The binder covers a patch of the ketosteroid isomerase-like protein from Microbacterium where helices and strands enclose a pocket lined with aromatic side chains. Loops rich in aspartate form much of the rim.

Target sequence: MDDREKTDAAARAWVEKYVTAWRTNDPADIGALFTPDVEYRFEPWEEPIRGSEAITAEWIKRADDPGTYEFTWDVAGVDGSRAFIEAETRYDDGNHYRNMWVVDLADDGRARRFTEWWMKQRE

The binder is a nanobody, numbered sequentially along its chain, and starts as: EVQLVESGGGLVQAGGSLRLFCAASGFRISRSNMAWLRQAPGKRREWVALILYNGQIEYADSVKDRFTISRDNAKNTVSLQMNSLKPEDTAIYFCARMRRLYRGLWGQGTQVTVSS

Here is the predicted structure of the unmutated complex.
């Protein structure tokens, strides 16, 4: 198995865990996504949130209710331990977003760095 | 149509109390994380109080023990009881439906002015 296939598979597994955490909003599920010293940016221009406790607190303040959104995604590419995910988020109120996720994976499959771009779908 | 409409603002003397109301339509607040935010002139909008769908509540340190968030699922409303008001609480207050990607389904806001 080449390294690109390994990173692609790890990224898909990580996104599935992320989607589970998004559905449950359970601190254990959220914390399992990240290394202890992770850097997480909900927007690319923000200072990163560091560490799983701080990420959990911010995640809870932003939590979506289960069943109020649909998320579709695919791995667009990989480079080393980094994966690029293209996605869409459709909320039940008609708001649509196009998402680009950039995640750097540790050897154990947890993210050590994660940055989100999300743009509201025009028209 | 999804809407949030705030009400209950006004002029009050320091030490006084106000109760704000937020009426939601187009969705059920019982299944949503709801918040109050405020924006003072020339300042960034700041988080004030949060009530999660599971009933968990959090407050900003600056309002803790003075403000109480609650919701009435039957009326589909969220309230903010504000006691011991200070001039620094003067702001436009917004009710918001919290979402991961969506920072701002909120109403037009209601002005609270606290005079000394």

All structures and effects on binding described here are computed predictions, and none is measured. At the outset, the binder's CDR3 places R100 and L101 in the pocket, while CDR1 and CDR2 lie along its edge. Each variant is compared with the parent, the best design up to that point.

After the substitution of L to F at position 52, in CDR2, the predicted affinity is lower. The leucine only grazes target I60, and the variant has no reliable pose. The ring may be too bulky here, but the contacts cannot establish a cause.

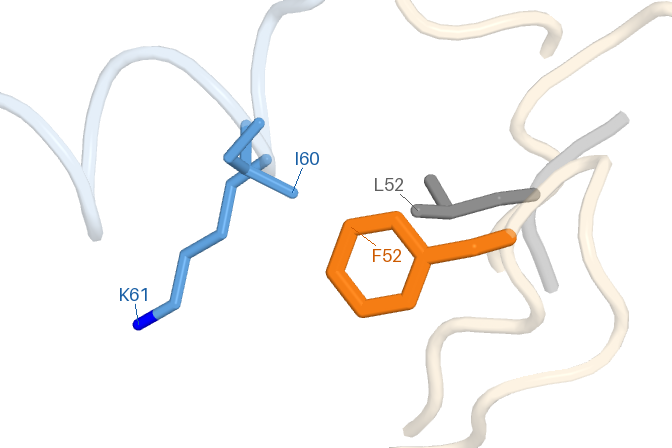
L to F at position 52 near target I60 and K61, with the old side chain gray, the new one orange and target residues blue. These views use one predicted model apiece and draw its polar contacts as dashes; the description keeps to bonds found in a majority of the models.

Changing S to A at position 32, in CDR1, leaves the predicted affinity about as it is. The serine's hydrogen bond to target D65 disappears, as does the salt bridge from binder R97 to target D92. Neither seems essential, and the parent is kept.

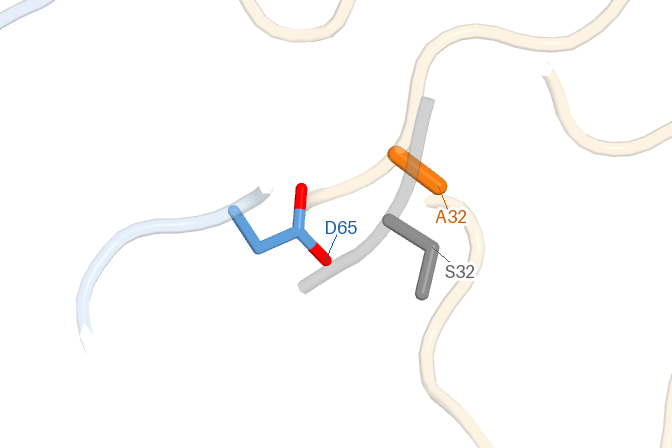
S to A at position 32, beside target D65.

Where L to F is made at position 101, modelled affinity is roughly preserved. The leucine packs against target T89, Y91, Y97 and W118. Phenylalanine keeps these neighbors and reaches W22, but loses a backbone hydrogen bond to Y91. This part of the pocket apparently accepts either hydrophobic shape, and leucine stays.

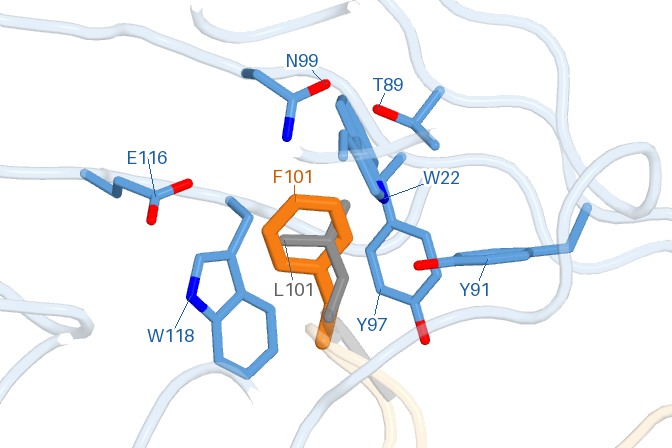
L to F at position 101, among target W22, T89, Y91, Y97 and W118.

For R to N at position 100, binding is expected to fall. The arginine lies against target Y18 and W22, hydrogen bonds to Y18 and Y40, and forms a salt bridge with E116, while its backbone bonds to R62 and D64. The variant cannot be placed with confidence. Asparagine, short and polar, probably offers the aromatic walls too little.

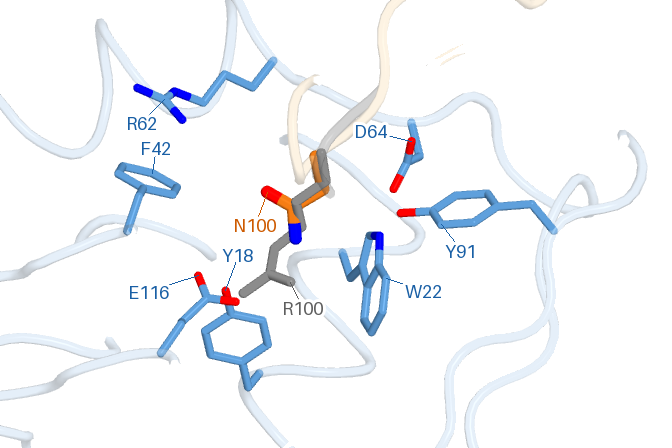
R to N at position 100, with target Y18, W22, R62, D64 and E116.

The variant with S to K at position 32 is predicted to bind less well than the parent. A positive charge near target D65 looks attractive, yet the serine's hydrogen bond gives way to an uncertain pose. Since alanine is tolerated, the trouble more likely lies in lysine's length or charge than in the missing hydroxyl.

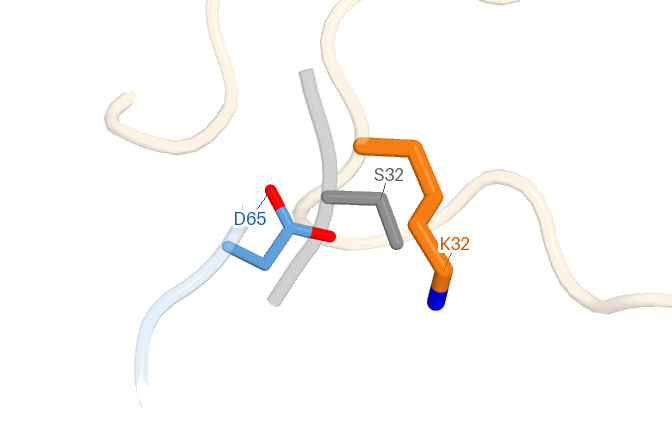
S to K at position 32, next to target D65.

With L to I at position 50, in CDR2, computed recognition about equals the parent's. Both isomers rest against target K61, so branching seems to matter little. The links from binder S32 to target D65 and binder R97 to target D92 lapse, again without evident cost. The parent is unchanged.

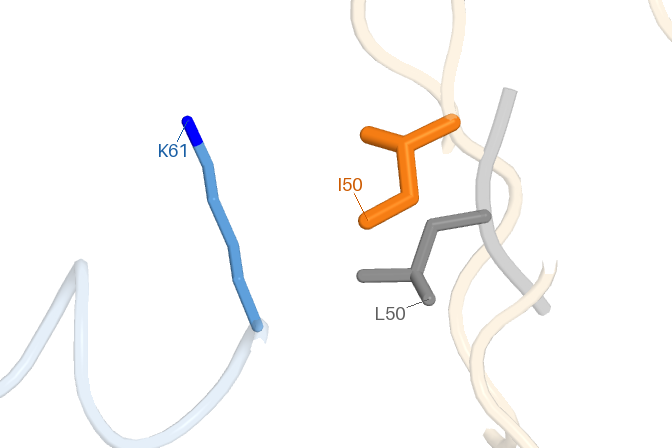
L to I at position 50, alongside target K61.

After R to L at position 100, the predicted affinity is much higher. Leucine gives up the bonds to target Y18, Y40, D64 and E116, but keeps the packing against Y18 and W22 and the backbone bond to R62, and adds W59. Burying a charge is costly, and this aromatic recess probably prefers a hydrocarbon, which also fits the asparagine result.

The surroundings adjust as well. Binder R31 engages target D65, P66 and T68, while binder S32 releases D65 and binder L101 leaves target Y91. This variant becomes the parent.

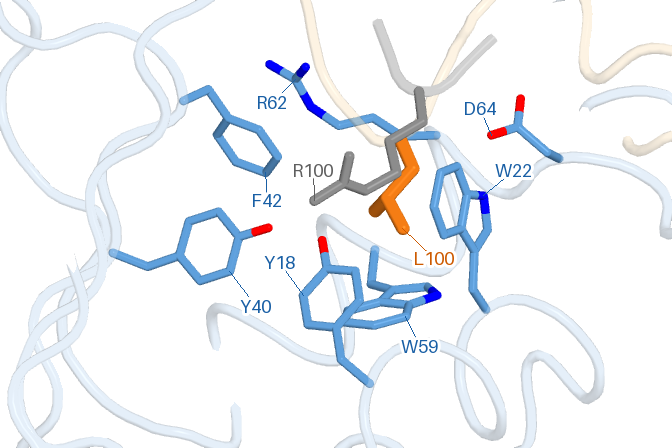
R to L at position 100, amid target Y18, W22, Y40, W59, R62 and D64.

Changing N to F at position 33, in CDR1, greatly weakens the predicted affinity. In the new parent, this asparagine hydrogen bonds to the backbone of target I60 and K61. A phenyl ring cannot do so and needs more room, which may explain why no dependable pose emerges.

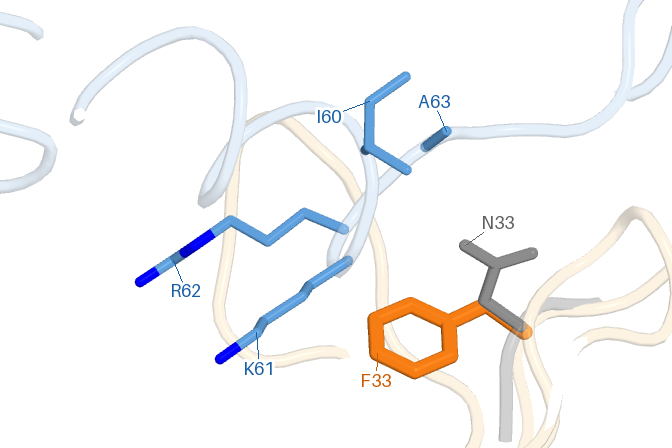
N to F at position 33, facing target I60, K61, R62 and A63.

Where M to H is made at position 98, in CDR3, modelled affinity drops steeply. Methionine packs against target R62, whereas histidine only brushes K61 and R62. Neighboring contacts reshuffle: binder N33 trades target I60 for A63, and binder L52 meets target K61 as binder W47 leaves it. A flexible, nonpolar chain seems to fit along the arginine better than a rigid, polar ring.

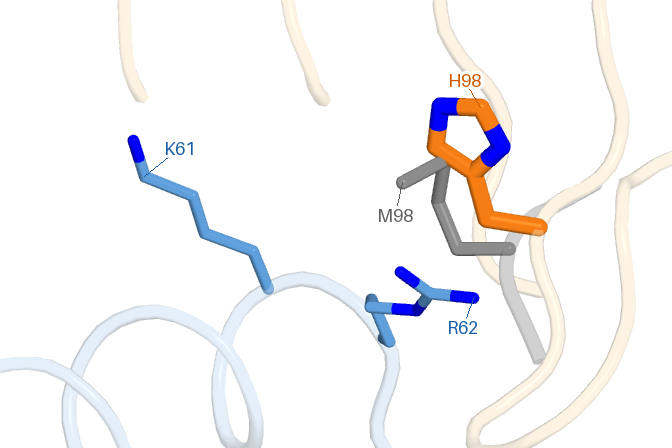
M to H at position 98, near target K61 and R62.

For R to K at position 31, in CDR1, binding is expected to fall sharply. Arginine forms a salt bridge with target D65, hydrogen bonds to the P66 backbone and packs against T68. Lysine retains only the T68 contact, and a new backbone bond from binder L100 to target D64 does not compensate. The charge is the same, so the reach and broad bonding edge of the guanidinium group probably matter.

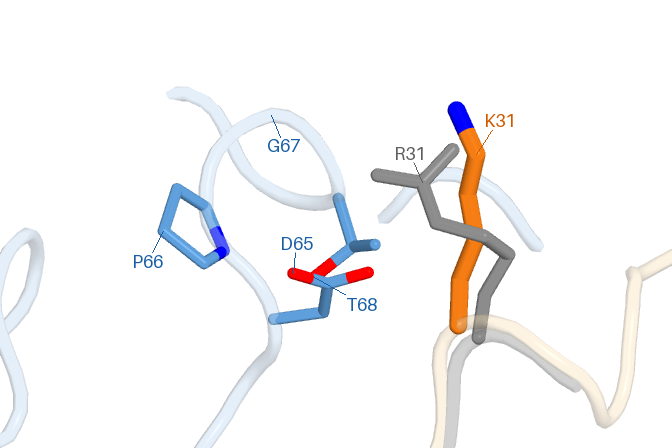
R to K at position 31, along target D65, P66, G67 and T68.

The variant with L to P at position 100 is predicted to bind far less well than the parent, and its pose is unresolved. Proline is nonpolar but lacks leucine's reach toward target Y18, W22 and W59. It also constrains the loop and has no amide hydrogen, which could disrupt the backbone pairing with target R62.

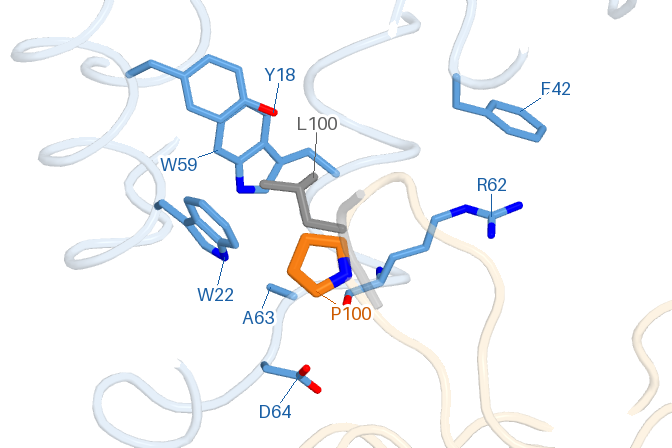
L to P at position 100, with target Y18, W22, W59 and R62.

With F to W at position 27, in CDR1, computed recognition is poorer than in the parent. Phenylalanine just skims target D93, and tryptophan makes no lasting contact, although binder N33 gains a bond to the target's A63 backbone. These small changes do not explain the loss.

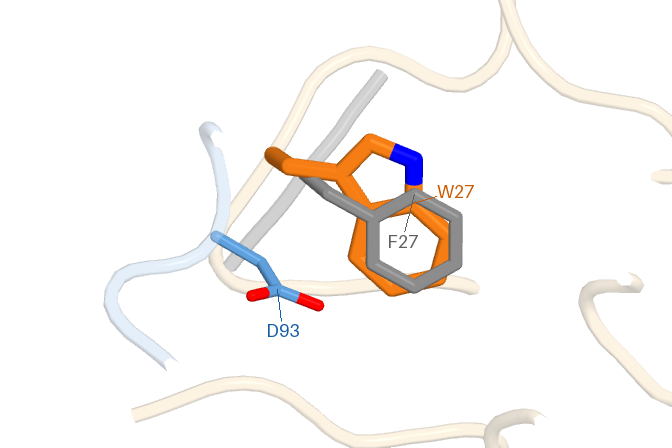
F to W at position 27, near target D93.

After Y to R at position 53, in CDR2, the predicted affinity is lower. Tyrosine hydrogen bonds to target N25 and lies across the loop from A63 to P66. Arginine gains a salt bridge but touches only D65. Elsewhere, binder R31 loses target T68, and the backbone of binder L100 bonds to target D64. Broad coverage by a ring appears to be worth more here than an added charge pair.

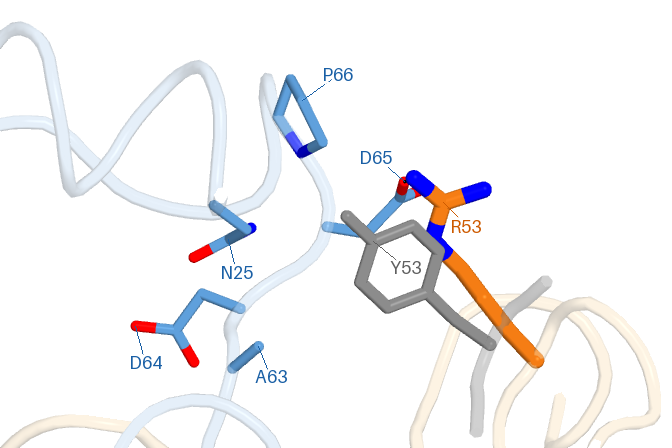
Y to R at position 53, with target N25 and the loop from A63 to P66.

Changing R to Y at position 103, in CDR3, weakens the predicted affinity. Salt bridges to target E43 and E46 are exchanged for packing against R62, and binder R97 loses target D92. A neutral ring plausibly suits these acidic surroundings less well.

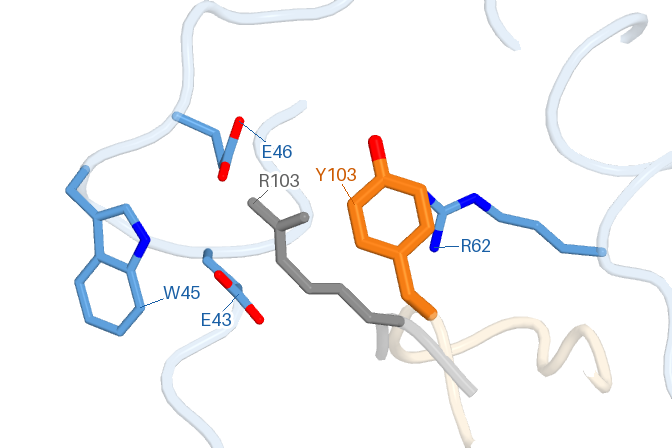
R to Y at position 103, among target E43, W45, E46 and R62.

Where R to W is made at position 99, in CDR3, modelled affinity plunges. Arginine packs against target Y91 and pairs with D93, serving an aromatic and an acidic neighbor at once. Tryptophan is bulkier and cannot form the salt bridge, and either change could account for the lack of a credible pose.

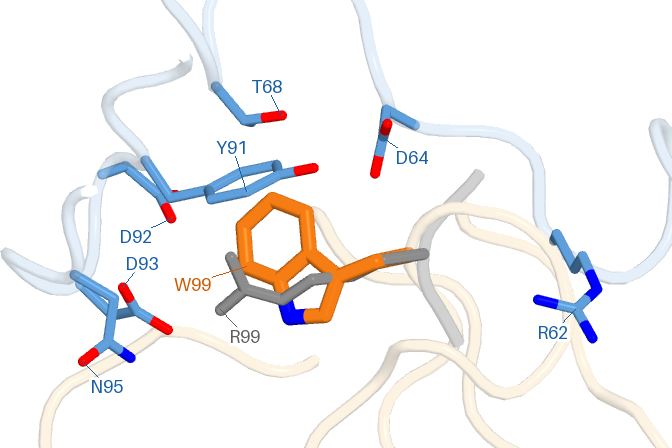
R to W at position 99, laid onto the parent's pose, near target Y91, D92, D93 and N95.

For Y to G at position 102, in CDR3, binding is expected to rise. Tyrosine packs against target Y91, Y97 and W118, with a backbone bond to R62, while glycine makes only glancing contact with Y97 and W118. Its neighbors gain, however: binder R99 meets target N95, the backbone of binder L100 bonds to target D64, and binder L101 reaches target F71. Less bulk and a freer backbone may let the loop settle further into the pocket. Binder R103 loses its salt bridges to target E43 and E46, so these are evidently dispensable in this arrangement. The substitution is carried forward.

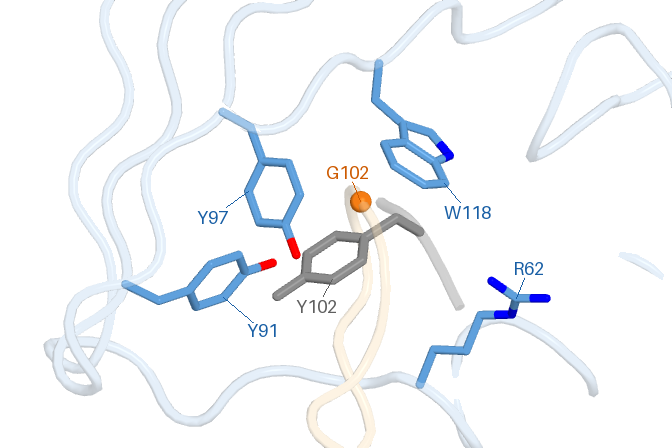
Y to G at position 102, with target R62, Y91, Y97 and W118.

The best design overall combines R to L at position 100 with Y to G at position 102. It has a confidently modelled interface and is predicted to bind far better than the start.

Final sequence: EVQLVESGGGLVQAGGSLRLFCAASGFRISRSNMAWLRQAPGKRREWVALILYNGQIEYADSVKDRFTISRDNAKNTVSLQMNSLKPEDTAIYFCARMRLLGRGLWGQGTQVTVSS

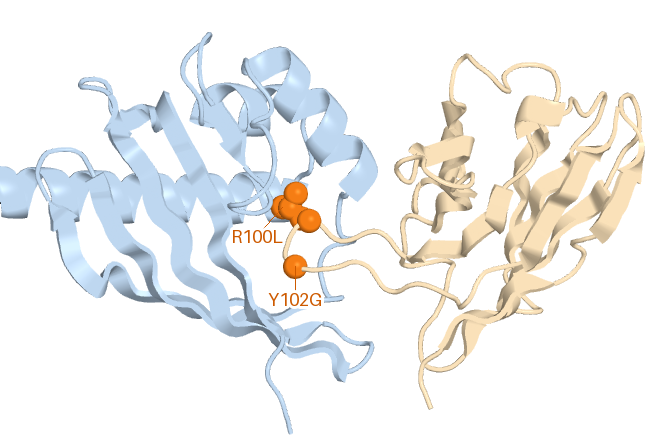
The final complex, with the target pale blue, the binder pale orange and the substituted positions 100 and 102 as orange spheres.

For this target, the predictions favor a hydrophobic CDR3 tip with a flexible neighbor. Position 100 calls for leucine against target Y18, W22 and W59, with its backbone free to hydrogen bond. Position 101 takes leucine, or phenylalanine in the starting background, and glycine is preferred to tyrosine at 102. Around the edge, the predictions favor binder R31 and R99 opposite target D65 and D93, along with arginine at 103. They also favor binder N33 against the target's backbone, binder M98 along target R62, and binder Y53 across the loop from A63 to P66.

The choices to avoid are charged, short polar or proline residues at 100, lysine at 31 or 32, and new or larger rings at 27, 33, 52, 98, 99 and 103. Along the acidic rim, positive charge seems to help only when the side chain's shape also fits.